# Designing a minibinder for a bacterial thermonuclease family protein

The target is a bacterial thermonuclease family protein: MIGTLLVCATLLAVDGDTIKCDGVNMRDMGDGAPFVSGYDAPETRGAKCQQELELGRAATAALNDLLRSGAQVYASGEVDRYDRPLVWVRMPDGSAAGSALMAEGLARPWAPGYDADWC

The starting design is a 90-residue minibinder: KKYTVEEIKVMLLIVRMIAKKKGKGLLKLYKNNLKNVLKKSGSDENFKKAEAEDKGDDDKPPTPEEKAEIKKILEMVKDNPKLSFLQQFQ

Modelled complex:
């Protein structure tokens, strides 16, 4: 699914699976689909152990680096239960930013029923 | 292309209708996206005027006349990939 390219004046990672475009928090789905699949990154503010906190900081920094390197944000046209737009963040080569994070051990596949355990 | 104030008002109506249908989180997102796209086309002054004059009521469905204007705008921008998000109206 390609989605709609967003033009963001400011763009940054809030955590490893959440970006902020012009003050709007958006959930990155990686190669997933709205309400079906995506990825999960470790928490920083809600970290349950030191390892999760360290991984969460690394995941946030990695996503931010990908955004600075030219990753683009595509809106799916759907929102989650928190009214955040669901998006795909894609690198210039067309691959998902979330897949790059998973390859580094900084993210995991997500689907309904997922039970996060970064500790 | 530089868009007129009236054309931009119709684009704002489209954004409101998309957000009403799909979720209010899209209203701020798509208004901001529209602003940024129109700034690059030299239409930012007209966007500001259209936004200031836009007193649209999110609770009211578009009139038949408004639907006709929407159709004209969607046809006008159909080949602009930066405005393709407006096609979500239909």
């Amino acid at each position: 699914m390609i989605g709609t390219l967003l033009v963001c004046a400011t763009l940054l990672a809030v955590d490893g699976d959440t970006i902020k475009c012009d003050g709007v928090n958006m959930r990155d789905m990686g190669d997933g689909a709205p309400f079906v699949s995506g990825y999960d990154a470790p928490e920083t503010r809600g970290a349950k152990c030191q390892q999760e906190l360290e991984l969460g900081r690394a995941a946030t920094a990695a996503l931010n680096d990908l955004l600075r390197s030219g990753a683009q944000v595509y809106a799916s046209g759907e929102v989650d239960r928190y009214d955040r737009p669901l998006v795909w963040v894609r690198m210039p080569d067309g691959s998902a930013a979330g897949s790059a994070l998973m390859a580094e051990g900084l993210a995991r596949p997500w689907a309904p029923g997922y039970d996060a355990d970064w500790c | 292309k530089k868009y007129t104030v009236e054309e931009i008002k119709v684009m704002l109506l489209i954004v409101r209708m998309i957000a009403k249908k799909k979720g209010k989180g899209l209203l701020k997102l798509y208004k901001n996206n529209l602003k940024n796209v129109l700034k690059k086309s030299g239409s930012d002054e007209n966007f500001k005027k259209a936004e200031a004059e836009d007193k649209g009521d999110d609770d009211k469905p578009p009139t038949p006349e408004e639907k006709a204007e929407i159709k004209k705008i969607l046809e006008m921008v159909k080949d602009n990939p930066k405005l393709s998000f407006l096609q979500q109206f239909q």

Every structure and effect described here comes from a computer prediction of the interface, not from a measurement.

Trial 1. With F85H, in the binder's fifth helix, the modelled interface improves. Phenylalanine rests against target T4, and histidine keeps that contact while adding a backbone hydrogen bond to it. Elsewhere, binder K22 gains a salt bridge with target E78, and binder S84 and Q88 form hydrogen bonds to target T4 and the G77 backbone, respectively. A smaller, more polar ring may let this helix settle differently. H85 is carried forward.

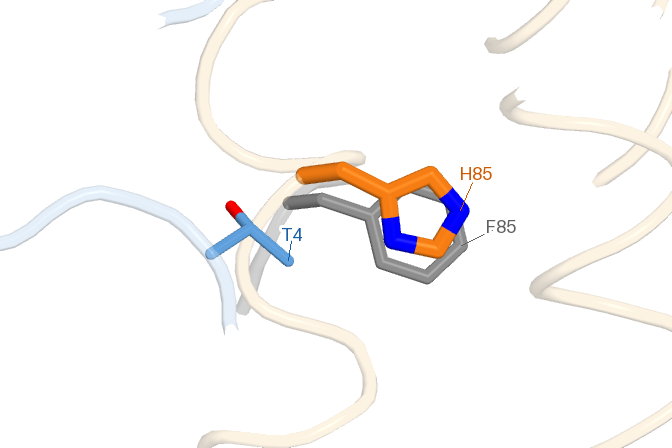
F85H beside target T4, with the old side chain in gray, the new one in orange and the target in blue. These views use one predicted model apiece and draw its polar contacts as dashes; a bond that most other predictions lack is treated as absent in the text.

Trial 2. P81K, in the loop before the fifth helix, ranks far lower than the running best. The proline only grazes target T4 and L5, yet with lysine the binder has no reliable placement. Proline's ring restricts the backbone, so its value here may lie in shaping the loop.

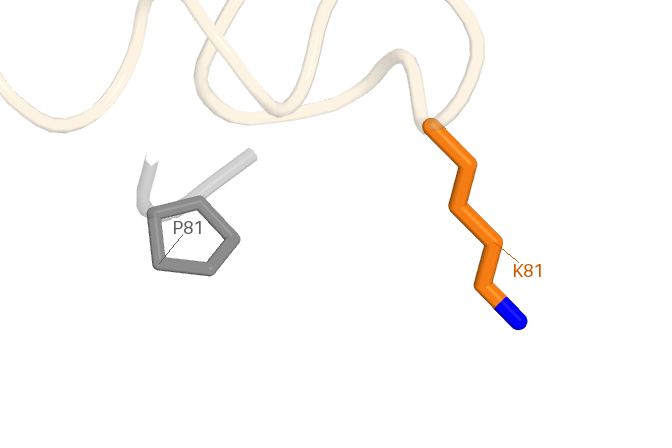
P81K laid onto the earlier design's pose, with no target residue close enough to draw.

Trial 3. The modelled interface deteriorates sharply with V37P, in the binder's second helix. Valine sits against target V7, whereas the proline variant cannot be docked with confidence. Proline lacks the backbone NH that a helix needs for hydrogen bonding, so it probably distorts the helix as well as removing a nonpolar contact.

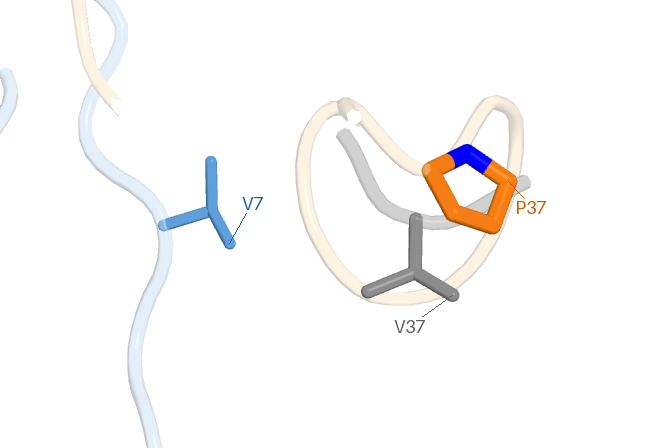
V37P next to target V7.

Trial 4. L26V, near the start of the second helix, is expected to hurt badly. Leucine lies against G77 and V79 in a target loop, and with valine the model finds no convincing binding mode. Valine is also hydrophobic, but it is shorter and less at home in helices, which suggests that reach and shape matter here.

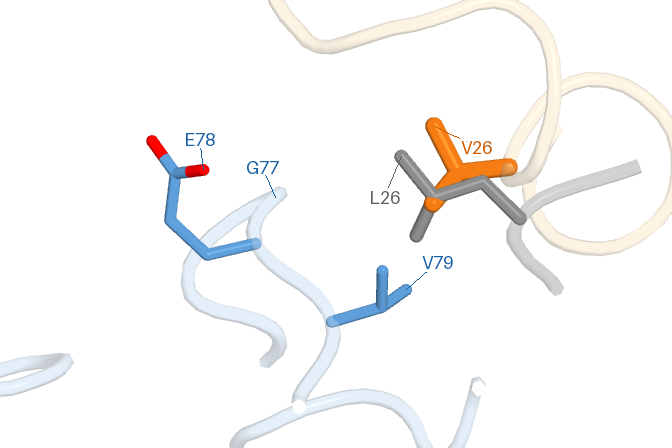
L26V with target G77, E78 and V79.

Trial 5. Q88S, in the fifth helix, ranks lower. Glutamine leans on target G77 and hydrogen bonds to its backbone, while serine leaves the binder's position uncertain. Serine can form hydrogen bonds too, but is probably too short to span the same gap.

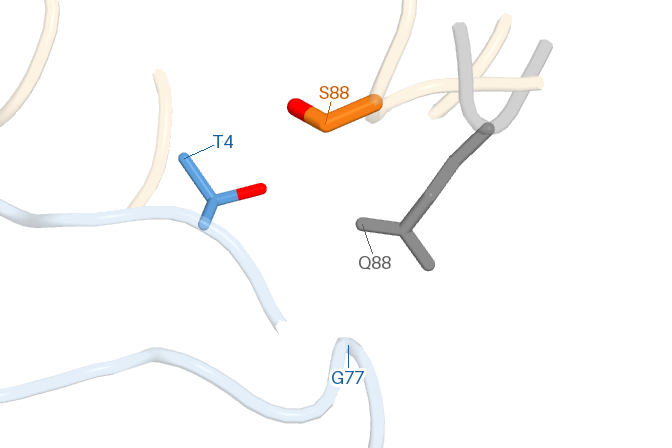
Q88S laid onto the earlier design's pose, with target T4 and G77.

Trial 6. The replacement K28Y, in the second helix, ranks far lower. Lysine contacts V24 on a target strand, presumably through the nonpolar part of its side chain. No dependable complex emerges with tyrosine. A rigid ring may fit poorly where a flexible chain can bend, and losing a positive charge near target D22 could also count.

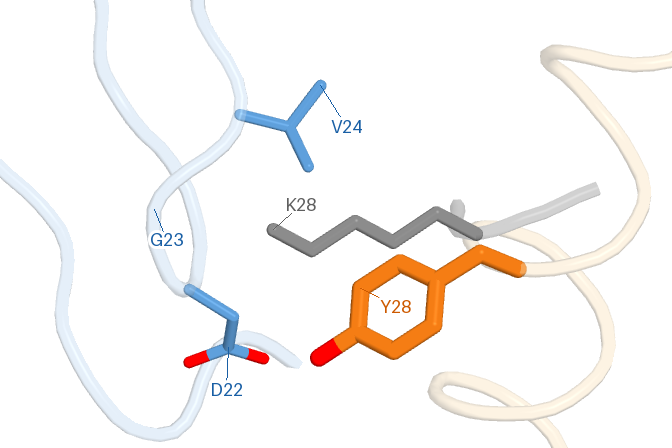
K28Y with target D22, G23 and V24.

Trial 7. With E66Q, in the binder's fourth helix, the modelled interface improves greatly. Neither side chain has a steady contact with the target, but the second helix changes its fit: binder L26 gains target P85 and binder L29 gains target V24, while binder N32 loses its hydrogen bond and packing with target D22. Removing a negative charge could suit this acidic target or subtly alter the binder's own structure, though the contacts do not establish a cause. Q66 joins the running best.

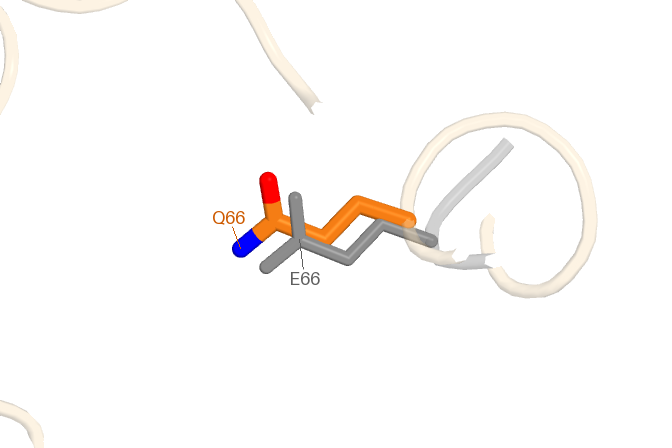
E66Q, with no target residue near enough to be drawn.

Trial 8. P81K, now made alongside Q66, ranks about the same as the running best. The loop proline's faint touch on target T4 disappears, lysine makes no lasting contact, and binder H85 loses its backbone hydrogen bond to T4. The contrast with trial 2 suggests that the proline's importance depends on the rest of the binder. P81 stays.

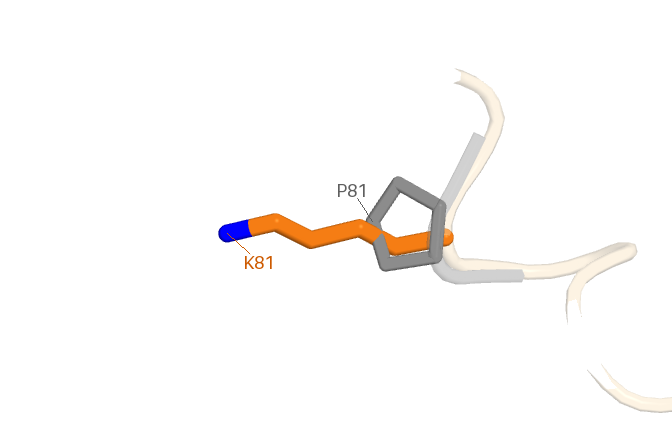
P81K, with no target residue within drawing range.

Trial 9. V37L, in the second helix, is expected to hurt considerably. Although leucine is larger, it only brushes target V7, where valine fits closely, and binder L29 loses its contact with target V24. The extra length may nudge the helix out of place. Together with V37P, this points to a need for valine's compact shape on an undistorted helix.

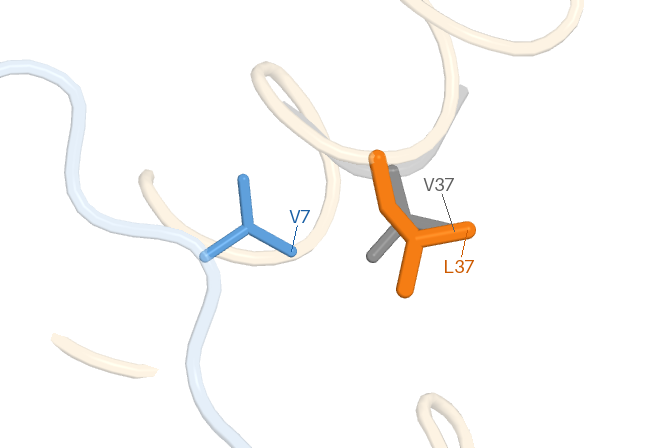
V37L next to target V7.

Trial 10. The modelled interface deteriorates severely with K24V, at the start of the second helix. The lysine makes only marginal contact with target D83, yet the valine variant has no well-defined placement. So light a contact hardly explains the result. Lost attraction to the aspartate, or strain from a branched side chain where the helix begins, may contribute.

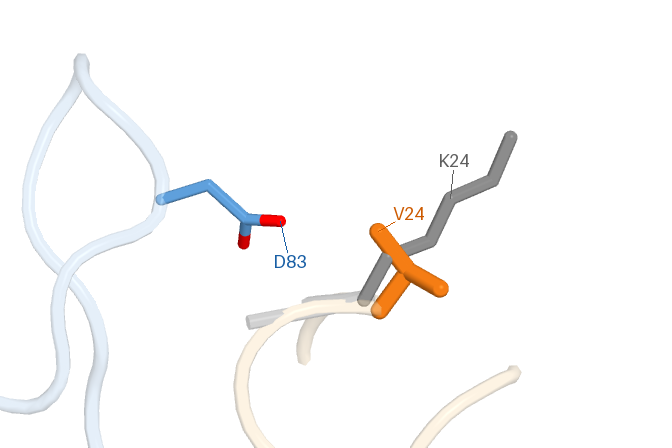
K24V near target D83.

Trial 11. N32H, midway along the second helix, ranks far lower. In the running best, this asparagine just skims target D22 and V24, and with histidine the predicted arrangement becomes unreliable. There may be too little room for a ring, though the contacts alone do not show why.

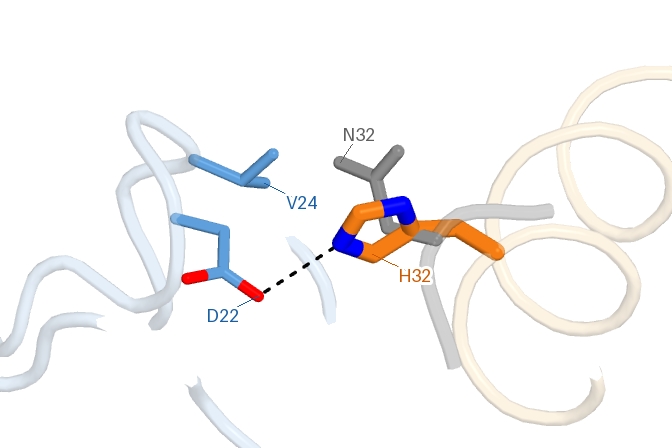
N32H with target D22 and V24.

Trial 12. H85R, in the fifth helix, is expected to hurt greatly. Histidine nestles against target T4 with a backbone hydrogen bond, but arginine yields no trustworthy pose. A long, charged side chain seems a poor match for this mostly nonpolar end of the target.

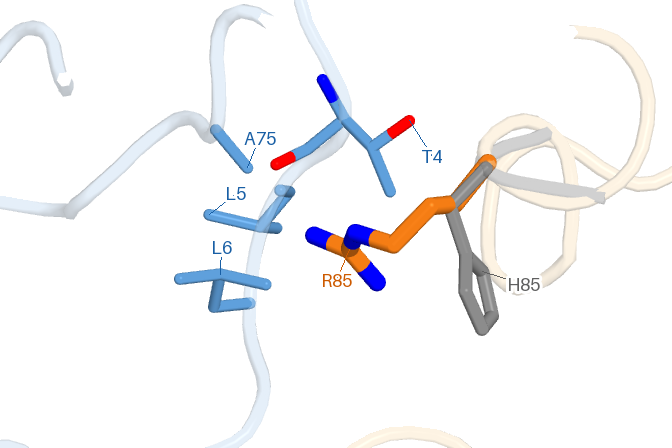
H85R laid onto the earlier design's pose, with target T4, L5, L6 and A75.

Trial 13. H85F restores the original residue in the fifth helix, and the modelled interface improves. Phenylalanine keeps the packing against target T4 without the backbone hydrogen bond. Binder Y30 gains a contact with target A75, while binder Q88 lets go of target G77. Since trial 1 favored histidine when E66 was present, the preferred ring appears to depend on context. F85 is carried forward with Q66.

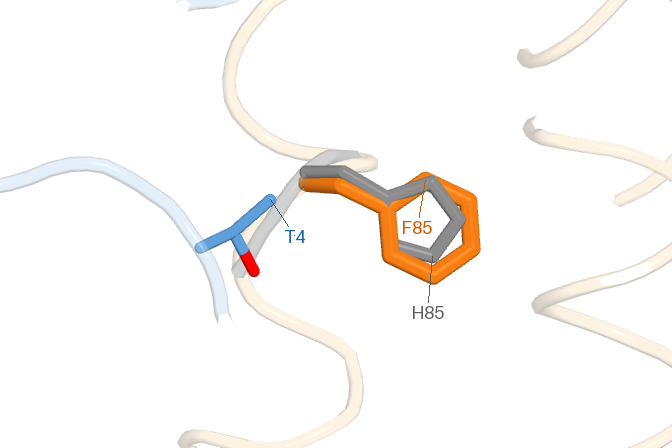
H85F beside target T4.

Trial 14. K22H, in the binder's first helix, leaves the modelled interface essentially unchanged. Lysine's salt bridge with target E78 gives way to glancing histidine contacts with target G77 and V79, and binder Q88 recovers its packing and hydrogen bond with G77. Either the salt bridge contributes little or the recovered contacts make up for it. The running best keeps K22.

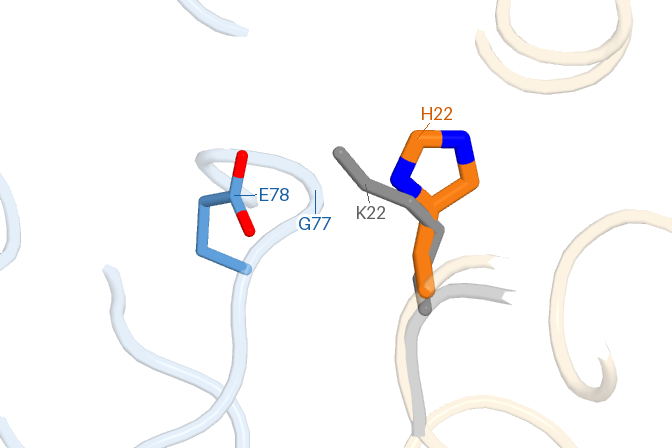
K22H with target G77 and E78.

Trial 15. F85K, in the fifth helix, ranks far lower. Phenylalanine covers target T4, whereas lysine leaves the model unsure where the binder belongs. This echoes the arginine result and suggests that the site prefers a flat, largely uncharged ring to a flexible, positive chain.

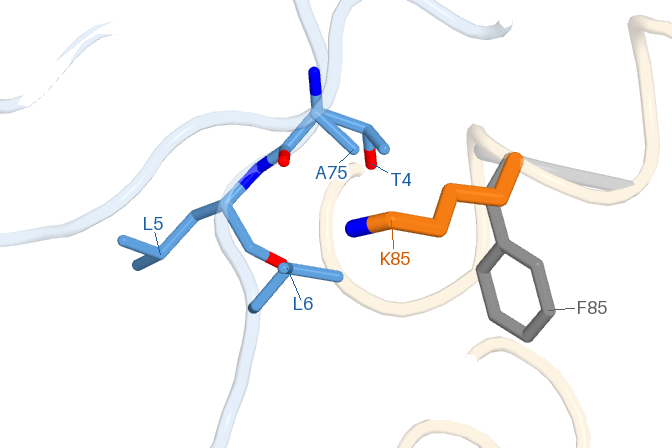
F85K laid onto the earlier design's pose, with target T4, L5, L6 and A75.

Trial 16. When P81K is made alongside both Q66 and F85, the modelled interface deteriorates sharply. The loop residue trades a slight touch on target T4 for one on L5, and the whole binder shifts. Binder N32 and N33 gain hydrogen bonds to target D22 and the L5 backbone, and binder K82 meets target V7. However, binder K22, G25 and L26 lose their links to target E78, D83 and V79, respectively. The proline seems to steady the pose in some sequence contexts, including this one.

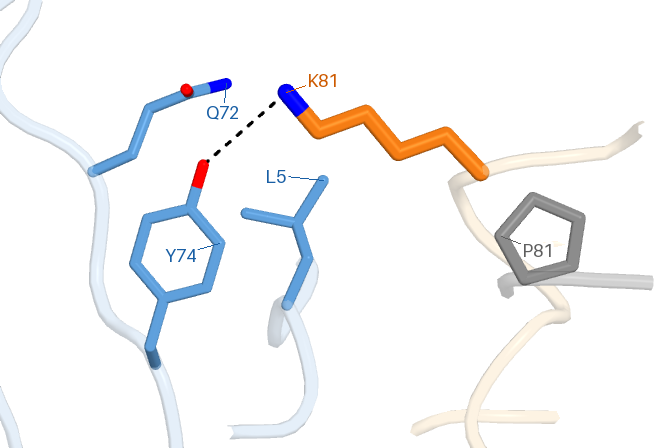
P81K with target L5, Q72 and Y74.

Trial 17. N33F, in the second helix, is expected to hurt substantially. Asparagine lies against target L6 and hydrogen bonds to the backbone of target V7, while the phenylalanine variant finds no credible docking position. Its ring cannot supply that bond and probably crowds the site, even though the neighboring target side chains are hydrophobic.

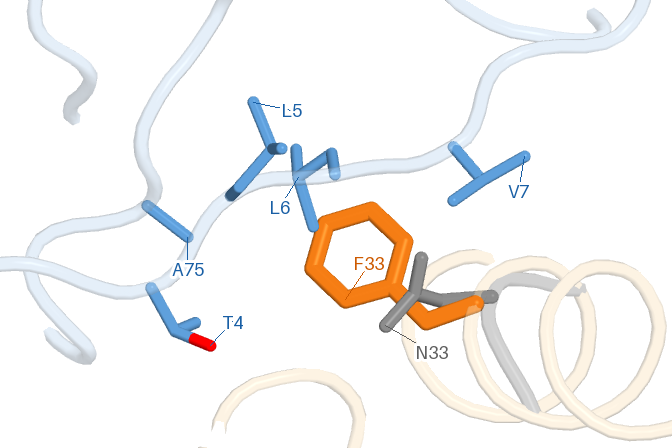
N33F laid onto the earlier design's pose, with target T4, L5, L6, V7 and A75.

The best design overall is the one from trial 13: KKYTVEEIKVMLLIVRMIAKKKGKGLLKLYKNNLKNVLKKSGSDENFKKAEAEDKGDDDKPPTPEQKAEIKKILEMVKDNPKLSFLQQFQ

It ranks far higher than the start and has a confidently predicted interface. Because position 85 returns to phenylalanine, its only difference from the start is E66Q, at a position with no steady target contact.

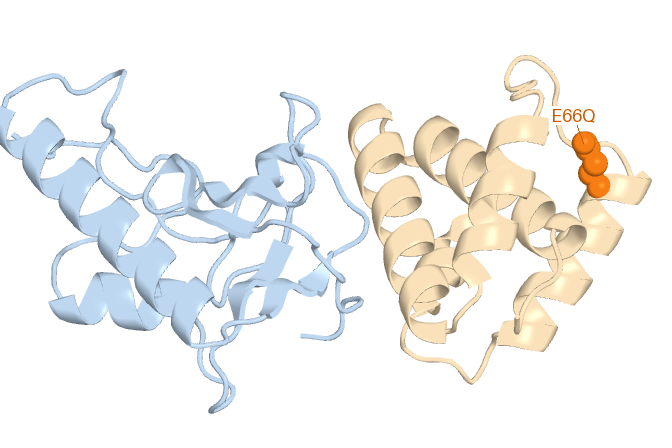
The whole final complex, with the target in pale blue, the binder in pale orange and the side chain that differs from the start as orange spheres.

For this target, the predictions favor a binder whose second helix lays well-fitted nonpolar side chains across the surface. Binder L29, though never varied, sits at the center, against target L6, C21, V24, M26 and P85. Binder L26 reaches target G77, V79 and P85, and binder V37 fits against target V7. Binder K28 and Y30 add contacts with target V24 and A75. Size appears to matter in both directions, since shortening L26 and lengthening V37 are each expected to hurt.

The predictions also favor small polar groups that meet the target's backbone. Binder N33 and N36 both hydrogen bond to the backbone of target V7, N36 also bonds to target D22, and the backbone of binder K24 and G25 engages target D83. In the fifth helix, binder S84 hydrogen bonds to target T4, and position 85 does best with a ring against that same residue, phenylalanine when Q66 is present. Neutral glutamine is preferred to glutamate at binder position 66, and proline is the safer choice at 81. Glutamine outranks serine at 88 in the one context tested, while the salt bridge from binder K22 looks replaceable.

The binder changes that the predictions argue against are rings at 28, 32 or 33, valine at 24 or 26, proline or leucine at 37, and long, positively charged side chains at 85.